# Editing a minibinder against a flavodoxin-like protein

The starting design is an 85-residue minibinder that sets helices and strands against a flavodoxin-like domain-containing protein from Eubacteriales. Every structure and outcome here is computed, and no binding has been measured.

Target sequence: MKTAVAYYSLGGTTRSYARAEAKARNADLIELTPKTPYNRFTAFVRGCPEAVKQKAVALDGMPLFVGYDRVVLMAPVWAGYPAPVFNSAVELLPPGTEVEVILVSGSGNSEKSRAKVRLQIKKRGCTLTAQRDIRASR

Starting design: MKKRYVVNTDEGDVKIFDSEEDAMRFVLEYSLKKSIKEGEHKEKAKRLLEKVKKYSIDEIMNSALGFELAEFMLKLGKPFTASVQ

The two are predicted to dock like this:
Amino acid sequence: MKTAVAYYSLGGTTRSYARAEAKARNADLIELTPKTPYNRFTAFVRGCPEAVKQKAVALDGMPLFVGYDRVVLMAPVWAGYPAPVFNSAVELLPPGTEVEVILVSGSGNSEKSRAKVRLQIKKRGCTLTAQRDIRASR
Amino acid sequence: MKKRYVVNTDEGDVKIFDSEEDAMRFVLEYSLKKSIKEGEHKEKAKRLLEKVKKYSIDEIMNSALGFELAEFMLKLGKPFTASVQ
Repeated sequence: MKTAVAYYSLGGTTRSYARAEAKARNADLIELTPKTPYNRFTAFVRGCPEAVKQKAVALDGMPLFVGYDRVVLMAPVWAGYPAPVFNSAVELLPPGTEVEVILVSGSGNSEKSRAKVRLQIKKRGCTLTAQRDIRASR
Repeated sequence: MKKRYVVNTDEGDVKIFDSEEDAMRFVLEYSLKKSIKEGEHKEKAKRLLEKVKKYSIDEIMNSALGFELAEFMLKLGKPFTASVQ
């Protein structure tokens, strides 16, 4: 089974967990980068509304998920939802792909969005096999 | 060249900041003060404003307070728009 770990990280915390996850699974590691970058200000004033609306954003480069049986999507939690780059990644998933979702948070959680993310993955024609949070120590 | 943080308030003002910290502090305090003035959730907005004034933006955003502020402001709507130039 060929697996990719695809992630977006604002400050590096999600990147650290994504690297560990890819190593543990012997998976390819794919960084997803928005064409218009976020900083803490724009993540708060623009990114959080985008995340709650589950809006996709333009990505830099042309990441592809073709050839993977499983994709592990990793992103920070913004306002209880995955950061908007997560939505862009879902739109890149080939239908029929197995998907695991691992969201990284320091002081919040993704409980509010869990059902909506499950529906989003199902609507993409994918199978959500795991959905969990990692609580970062910082 | 320094980034410029532009905030347009719902009262028609345009505020321009040279730092992320100043722009963030403005949008937090403006939104909370408007919530206090308009009366809905007034006591929660007062409590949050006291904390925002007490802590640095870094302390706020690395704590549960930042999460609480994001949720509160999303529920009430944003009385501003913002961009970075």

Mostly nonpolar binder side chains surround the target's helical residues Phe41, Phe44, Val45 and Pro49. Nearby, binder Glu20 and Asp58 form salt bridges with target Arg40. The binder's fourth helix also reaches target Ala79, Gly80 and Lys112. Each trial edits the working design, meaning the best so far.

## Trial 1: Alanine in place of Met73

Binder Met73, in the fourth helix, rests against target Phe44. Alanine here is predicted to be strongly unfavorable to binding. The variant cannot be placed reliably on the target, perhaps because a methyl group is too short to cover the ring.

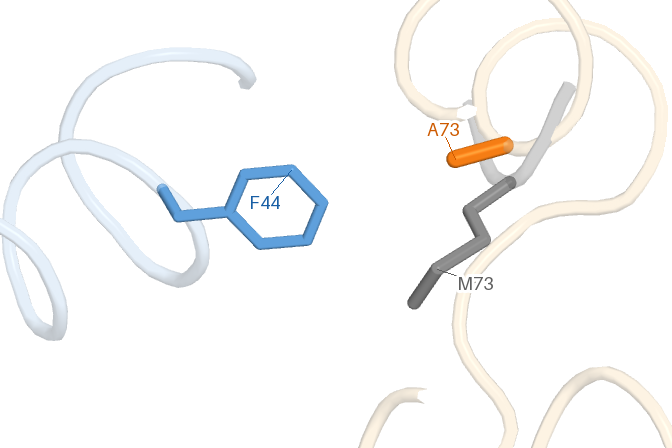
Alanine (orange) in place of Met73 (gray) near target Phe44 (blue), overlaid on the earlier design's pose. Dashes in these pictures mark polar contacts in a single prediction; the description keeps to bonds found in a majority of the models.

## Trial 2: Leucine in place of Glu20

Binder Glu20, in the first helix, touches target Phe41 and pairs with Arg40. The leucine variant's affinity is estimated to be far lower than the working design's. No dependable bound arrangement emerges, plausibly because leucine cannot form the salt bridge.

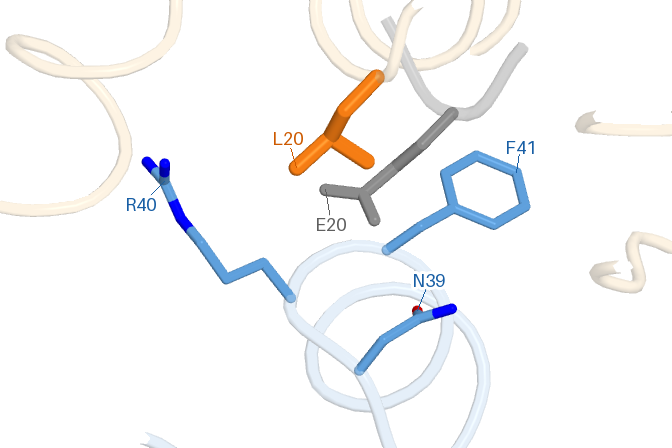
Leucine in place of Glu20, with target Asn39, Arg40 and Phe41.

## Trial 3: Valine in place of Leu74

Binder Leu74, in the fourth helix, meets target Pro49. With valine, predicted engagement intensifies greatly, and the edit is carried forward.

Val74 contacts target Cys48, Pro49 and Val52. Binder Leu69 gains target Phe44, while target Ala79 trades binder Phe67 for Glu71. The shorter, branched side chain may let the helix settle more snugly.

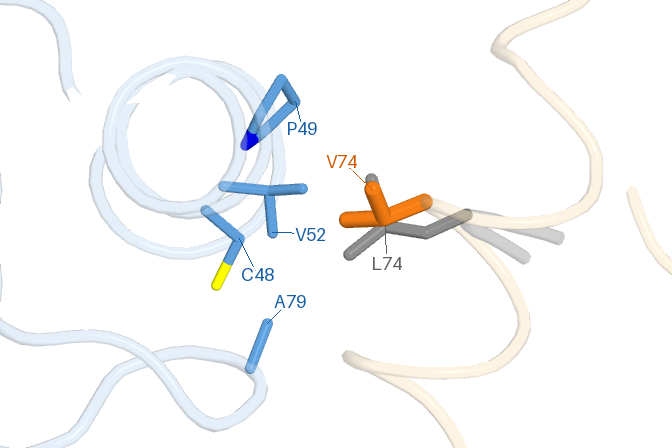
Valine in place of Leu74, with target Cys48, Pro49, Val52 and Ala79.

## Trial 4: Arginine in place of Glu20

Binder Glu20 still pairs with target Arg40. Arginine is computed to be highly unfavorable for binding. The binder's placement becomes uncertain, as might follow from turning an attractive charge pair into a repulsive one.

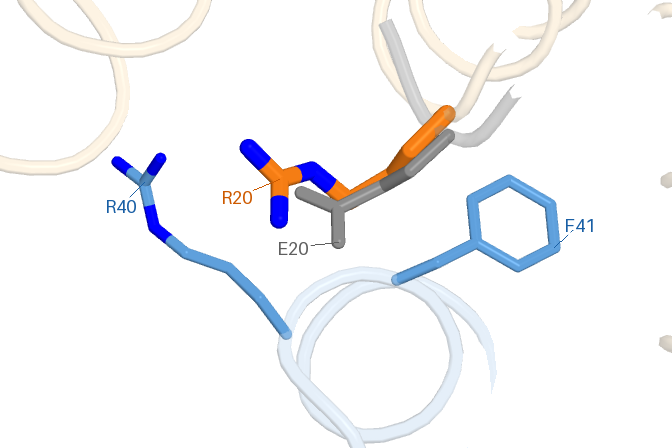
Arginine in place of Glu20, with target Arg40 and Phe41.

## Trial 5: Glutamate in place of Leu69

Binder Leu69, in the fourth helix, leans on target Phe44. Placed in the working design, glutamate seems very unfavorable to predicted binding. Glu69 makes no lasting contact, and binder Ala70 shifts from target Phe44 to Cys48. A charge probably sits poorly beside this nonpolar patch.

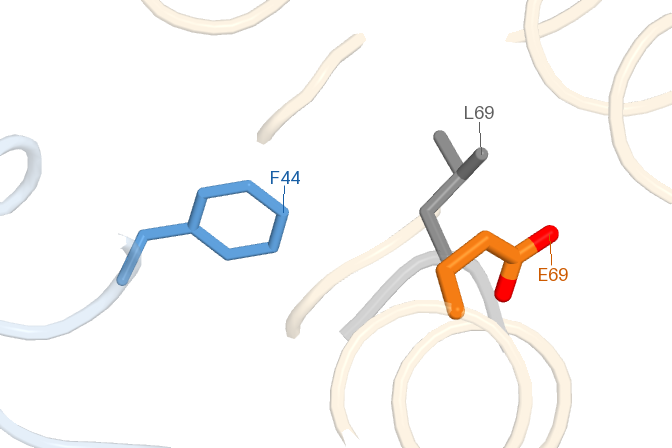
Glutamate in place of Leu69, with target Phe44.

## Trial 6: Serine in place of Glu20, leucine in place of Ala64, lysine in place of Phe67

Binder Glu20 pairs with target Arg40. In the fourth helix, Ala64 grazes target Ser107, and Phe67 meets target Gly80 and Gly108. The variant's affinity is estimated to be far lower.

Ser20 only brushes target Phe41, Leu64 rests on target Ser107, and Lys67 hydrogen-bonds to the backbone of target Asn109. Binder Val84 loses target Phe41. The missing salt bridge is a suspect, but these edits cannot be separated.

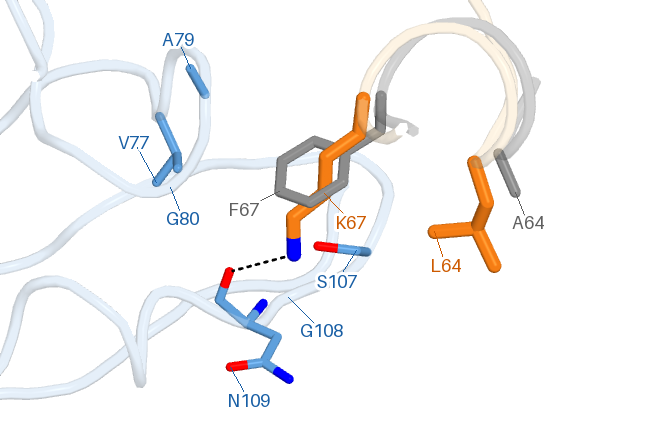
Lysine in place of Phe67 and leucine in place of Ala64, with target Gly80 and Ser107 to Asn109.

## Trial 7: Aspartate in place of Ile57, leucine in place of Phe67, valine in place of Ala70

Binder Ile57, in the third helix, skims target Arg40; Phe67 meets target Gly80 and Gly108; Ala70 touches target Phe44. With these edits, modelled engagement fades sharply. No reliable complex results, so contacts cannot show which edit is responsible.

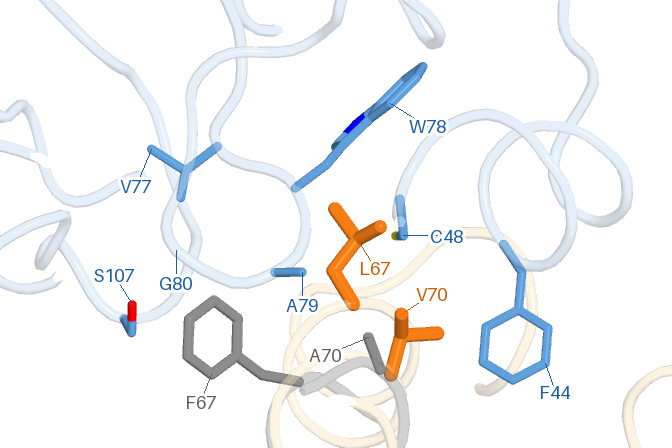
Leucine in place of Phe67 and valine in place of Ala70, with target Phe44, Cys48, Ala79 and Gly80.

## Trial 8: Valine in place of Tyr5

Binder Tyr5, on the first strand, lies against target Phe41. Valine is predicted to be strongly unfavorable for binding. It still touches that ring, but binder Glu20 turns toward target Asn39 and Phe41, and both it and binder Met61 lose target Arg40. The shorter side chain may shift the interface enough to break the salt bridge.

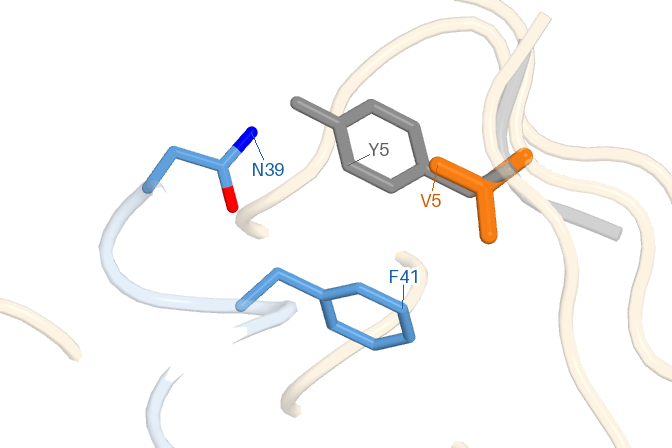
Valine in place of Tyr5, with target Asn39 and Phe41.

## Trial 9: Phenylalanine in place of Lys78

Binder Lys78, in a loop, hydrogen-bonds to the backbone of target Val45. Phenylalanine appears favorable to computed binding and joins the working design. Its ring covers target Phe44, Val45 and Pro49. Burying this nonpolar surface probably outweighs the lost hydrogen bond.

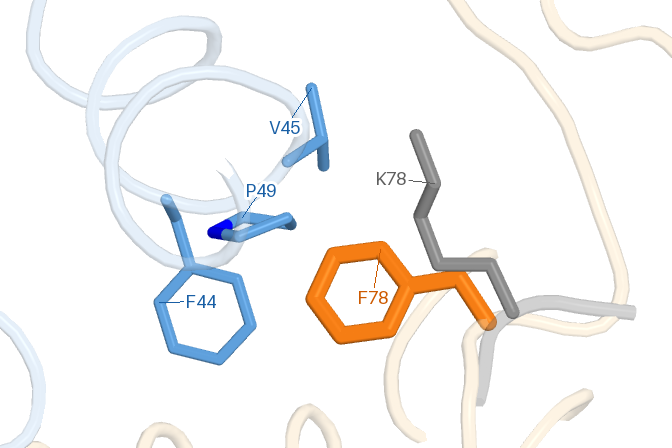
Phenylalanine in place of Lys78, with target Phe44, Val45 and Pro49.

## Trial 10: Lysine in place of Phe67

Binder Phe67 now contacts target Val77 and Gly108. The lysine variant's affinity is estimated to be lower than the working design's. Lys67 only grazes target Ser107 and Asn109, apparently giving up the ring's packing for little return.

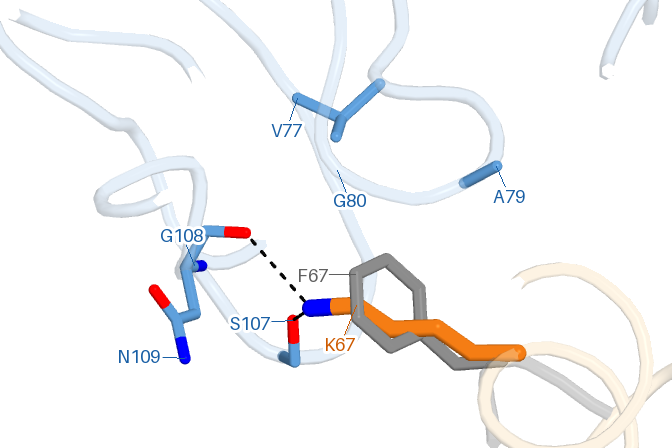
Lysine in place of Phe67, with target Val77 and Ser107 to Asn109.

## Trial 11: Aspartate in place of Glu21

Binder Glu21, in the first helix, has no persistent target contact. With aspartate, engagement is expected to remain steady, and the edit is not kept. Asp21 forms a salt bridge with target Arg40, which may add little because that arginine already has acidic partners.

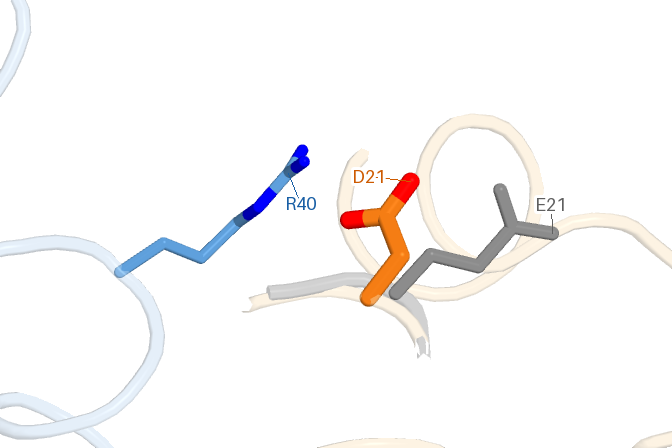
Aspartate in place of Glu21, with target Arg40.

## Trial 12: Leucine in place of Val74

Binder Val74 nestles against target Cys48, Pro49 and Val52. Restoring leucine is modelled as unfavorable for binding. Leu74 keeps target Cys48 and Pro49 but misses Val52, and binder Leu69 leaves target Phe44. This supports the idea that valine seats the helix better.

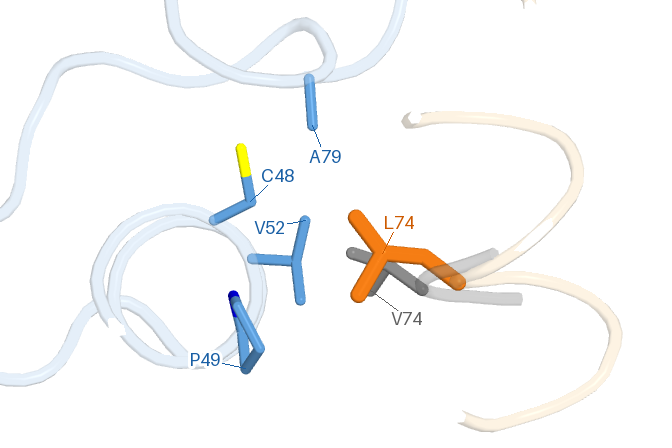
Leucine in place of Val74, with target Cys48, Pro49, Val52 and Ala79.

## Trial 13: Serine in place of Met61, glutamate in place of Phe67, leucine in place of Met73

Binder Met61, in the third helix, touches target Arg40 and Phe44; Phe67 meets target Val77 and Gly108; Met73 rests on target Phe44. Together the edits seem favorable to predicted binding, and all are carried forward.

Ser61 only skims target Arg40, while Leu73 holds target Phe44. Glu67 lies against target Ser107, hydrogen-bonding to its side chain and to the backbone of Gly106 and Ser107. Binder Met24, Val27 and Glu71 gain target Arg40, Phe44 and Gly80 respectively, while binder Leu69 loses target Phe44. A carboxylate suits a loop offering amide and hydroxyl groups, though no single edit can take the credit.

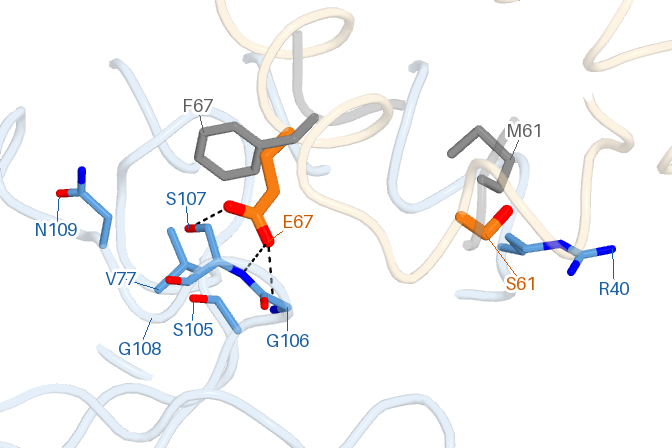
Glutamate in place of Phe67 and serine in place of Met61, with target Arg40, Val77 and Ser105 to Asn109.

## Trial 14: Lysine in place of Ala82

Binder Ala82, on the third strand, fits against target Phe41 and Val45. The lysine variant's estimated affinity is far lower. Lys82 finds no stable contact and, among other shifts, binder Phe80 loses target Val45. A long, charged side chain probably cannot fit this close, nonpolar spot.

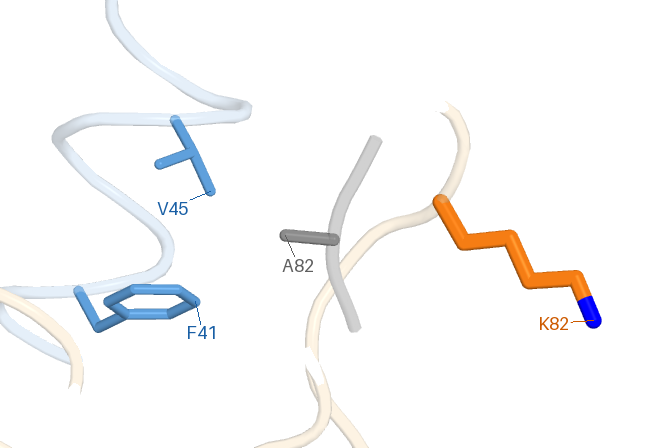
Lysine in place of Ala82, with target Phe41 and Val45.

## Trial 15: Glutamate in place of Asn8

Binder Asn8, on the first strand, makes no lasting target contact. With glutamate, predicted engagement holds steady, and the working design is unchanged. Glu8 also stays clear of the target, which likely explains the tolerance.

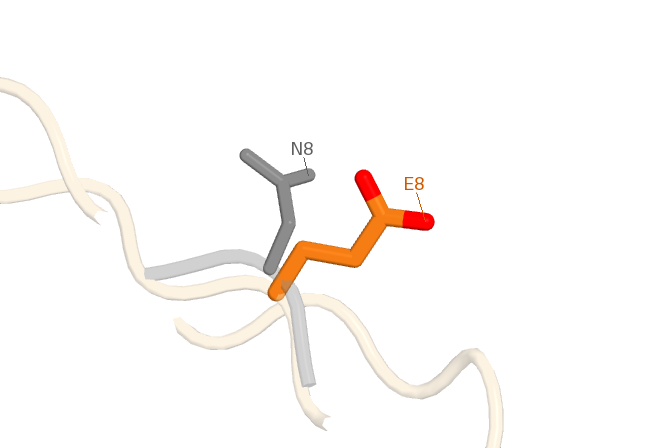
Glutamate in place of Asn8, with no target residue near enough to draw.

## Trial 16: Methionine in place of Tyr5

Binder Tyr5 still touches target Phe41. Methionine is computed to be neutral for binding and is not adopted. Met5 keeps that contact, joined by binder Val7. Binder Glu20 and Met24 stop packing against target Arg40, but Glu20 retains its salt bridge while gaining target Asn39. Methionine's length may preserve an arrangement that valine cannot.

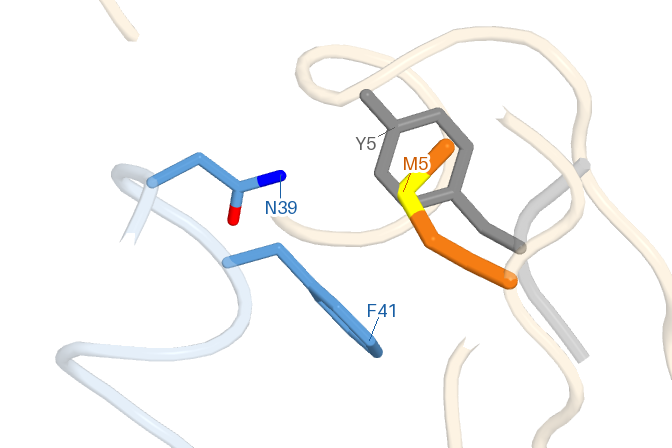
Methionine in place of Tyr5, with target Asn39 and Phe41.

## Trial 17: Asparagine in place of Glu71

Binder Glu71, in the fourth helix, contacts target Ala79 and Gly80 and pairs with Lys112. Asparagine appears unfavorable to modelled binding. Asn71 keeps target Ala79 and hydrogen-bonds to the Gly80 backbone, which probably fails to repay the lost salt bridge.

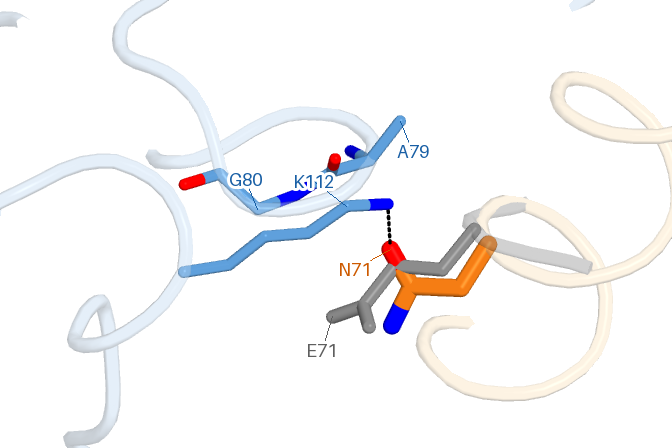
Asparagine in place of Glu71, with target Ala79, Gly80 and Lys112.

## Trial 18: Tyrosine in place of Phe80

Binder Phe80, on the third strand, rests on target Val45. The tyrosine variant's affinity is estimated to be close to the working design's, so phenylalanine stays. Tyr80 keeps the contact, suggesting the hydroxyl matters little. Target Arg40 gains a hydrogen bond with binder Ser61 and loses binder Met24.

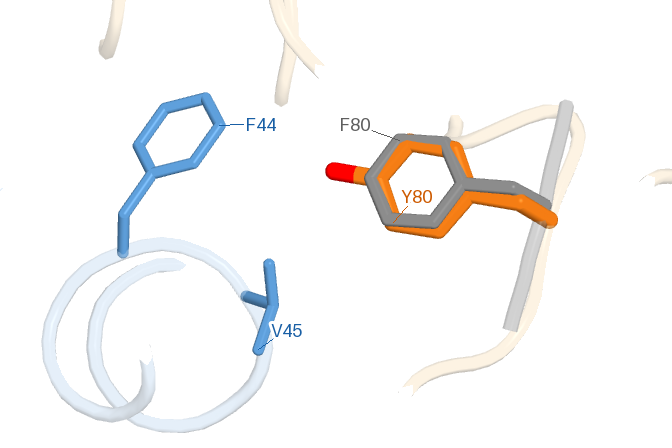
Tyrosine in place of Phe80, with target Phe44 and Val45.

## The final design

The best design comes from trial 13 and is predicted to bind far better than the start. It carries Ser61, Glu67, Leu73, Val74 and Phe78.

Final sequence: MKKRYVVNTDEGDVKIFDSEEDAMRFVLEYSLKKSIKEGEHKEKAKRLLEKVKKYSIDEISNSALGEELAEFLVKLGFPFTASVQ

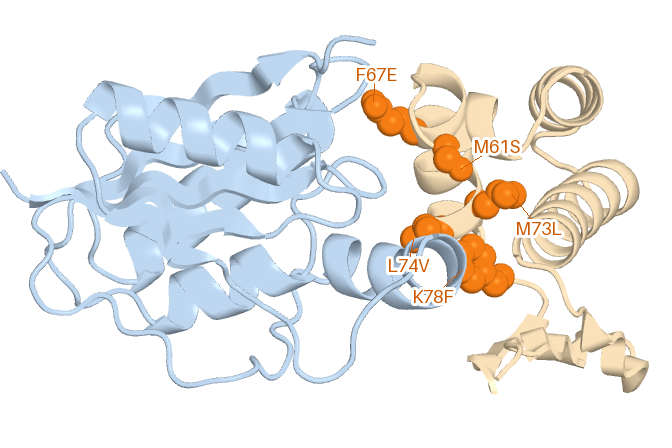
The final complex, with the target pale blue, the binder pale orange and side chains that differ from the start as orange spheres.

## What this target wants

The predictions favor nonpolar cover over target Phe41, Phe44, Val45, Cys48, Pro49 and Val52. On the binder, that means valine over leucine at 74, aromatic rings at 78 and 80, leucine or methionine at 73, tyrosine or methionine at 5, and a small alanine at 82.

Around this patch they favor acidic side chains, with binder Glu20 facing target Arg40 and binder Glu71 facing target Lys112. Binder Glu67 suits the target loop at Gly106 and Ser107, although it is supported only in combination with other edits.

They disfavor removing the charge at binder position 20 or 71, short side chains at 5 or 73, glutamate at 69, and lysine at 67 or 82.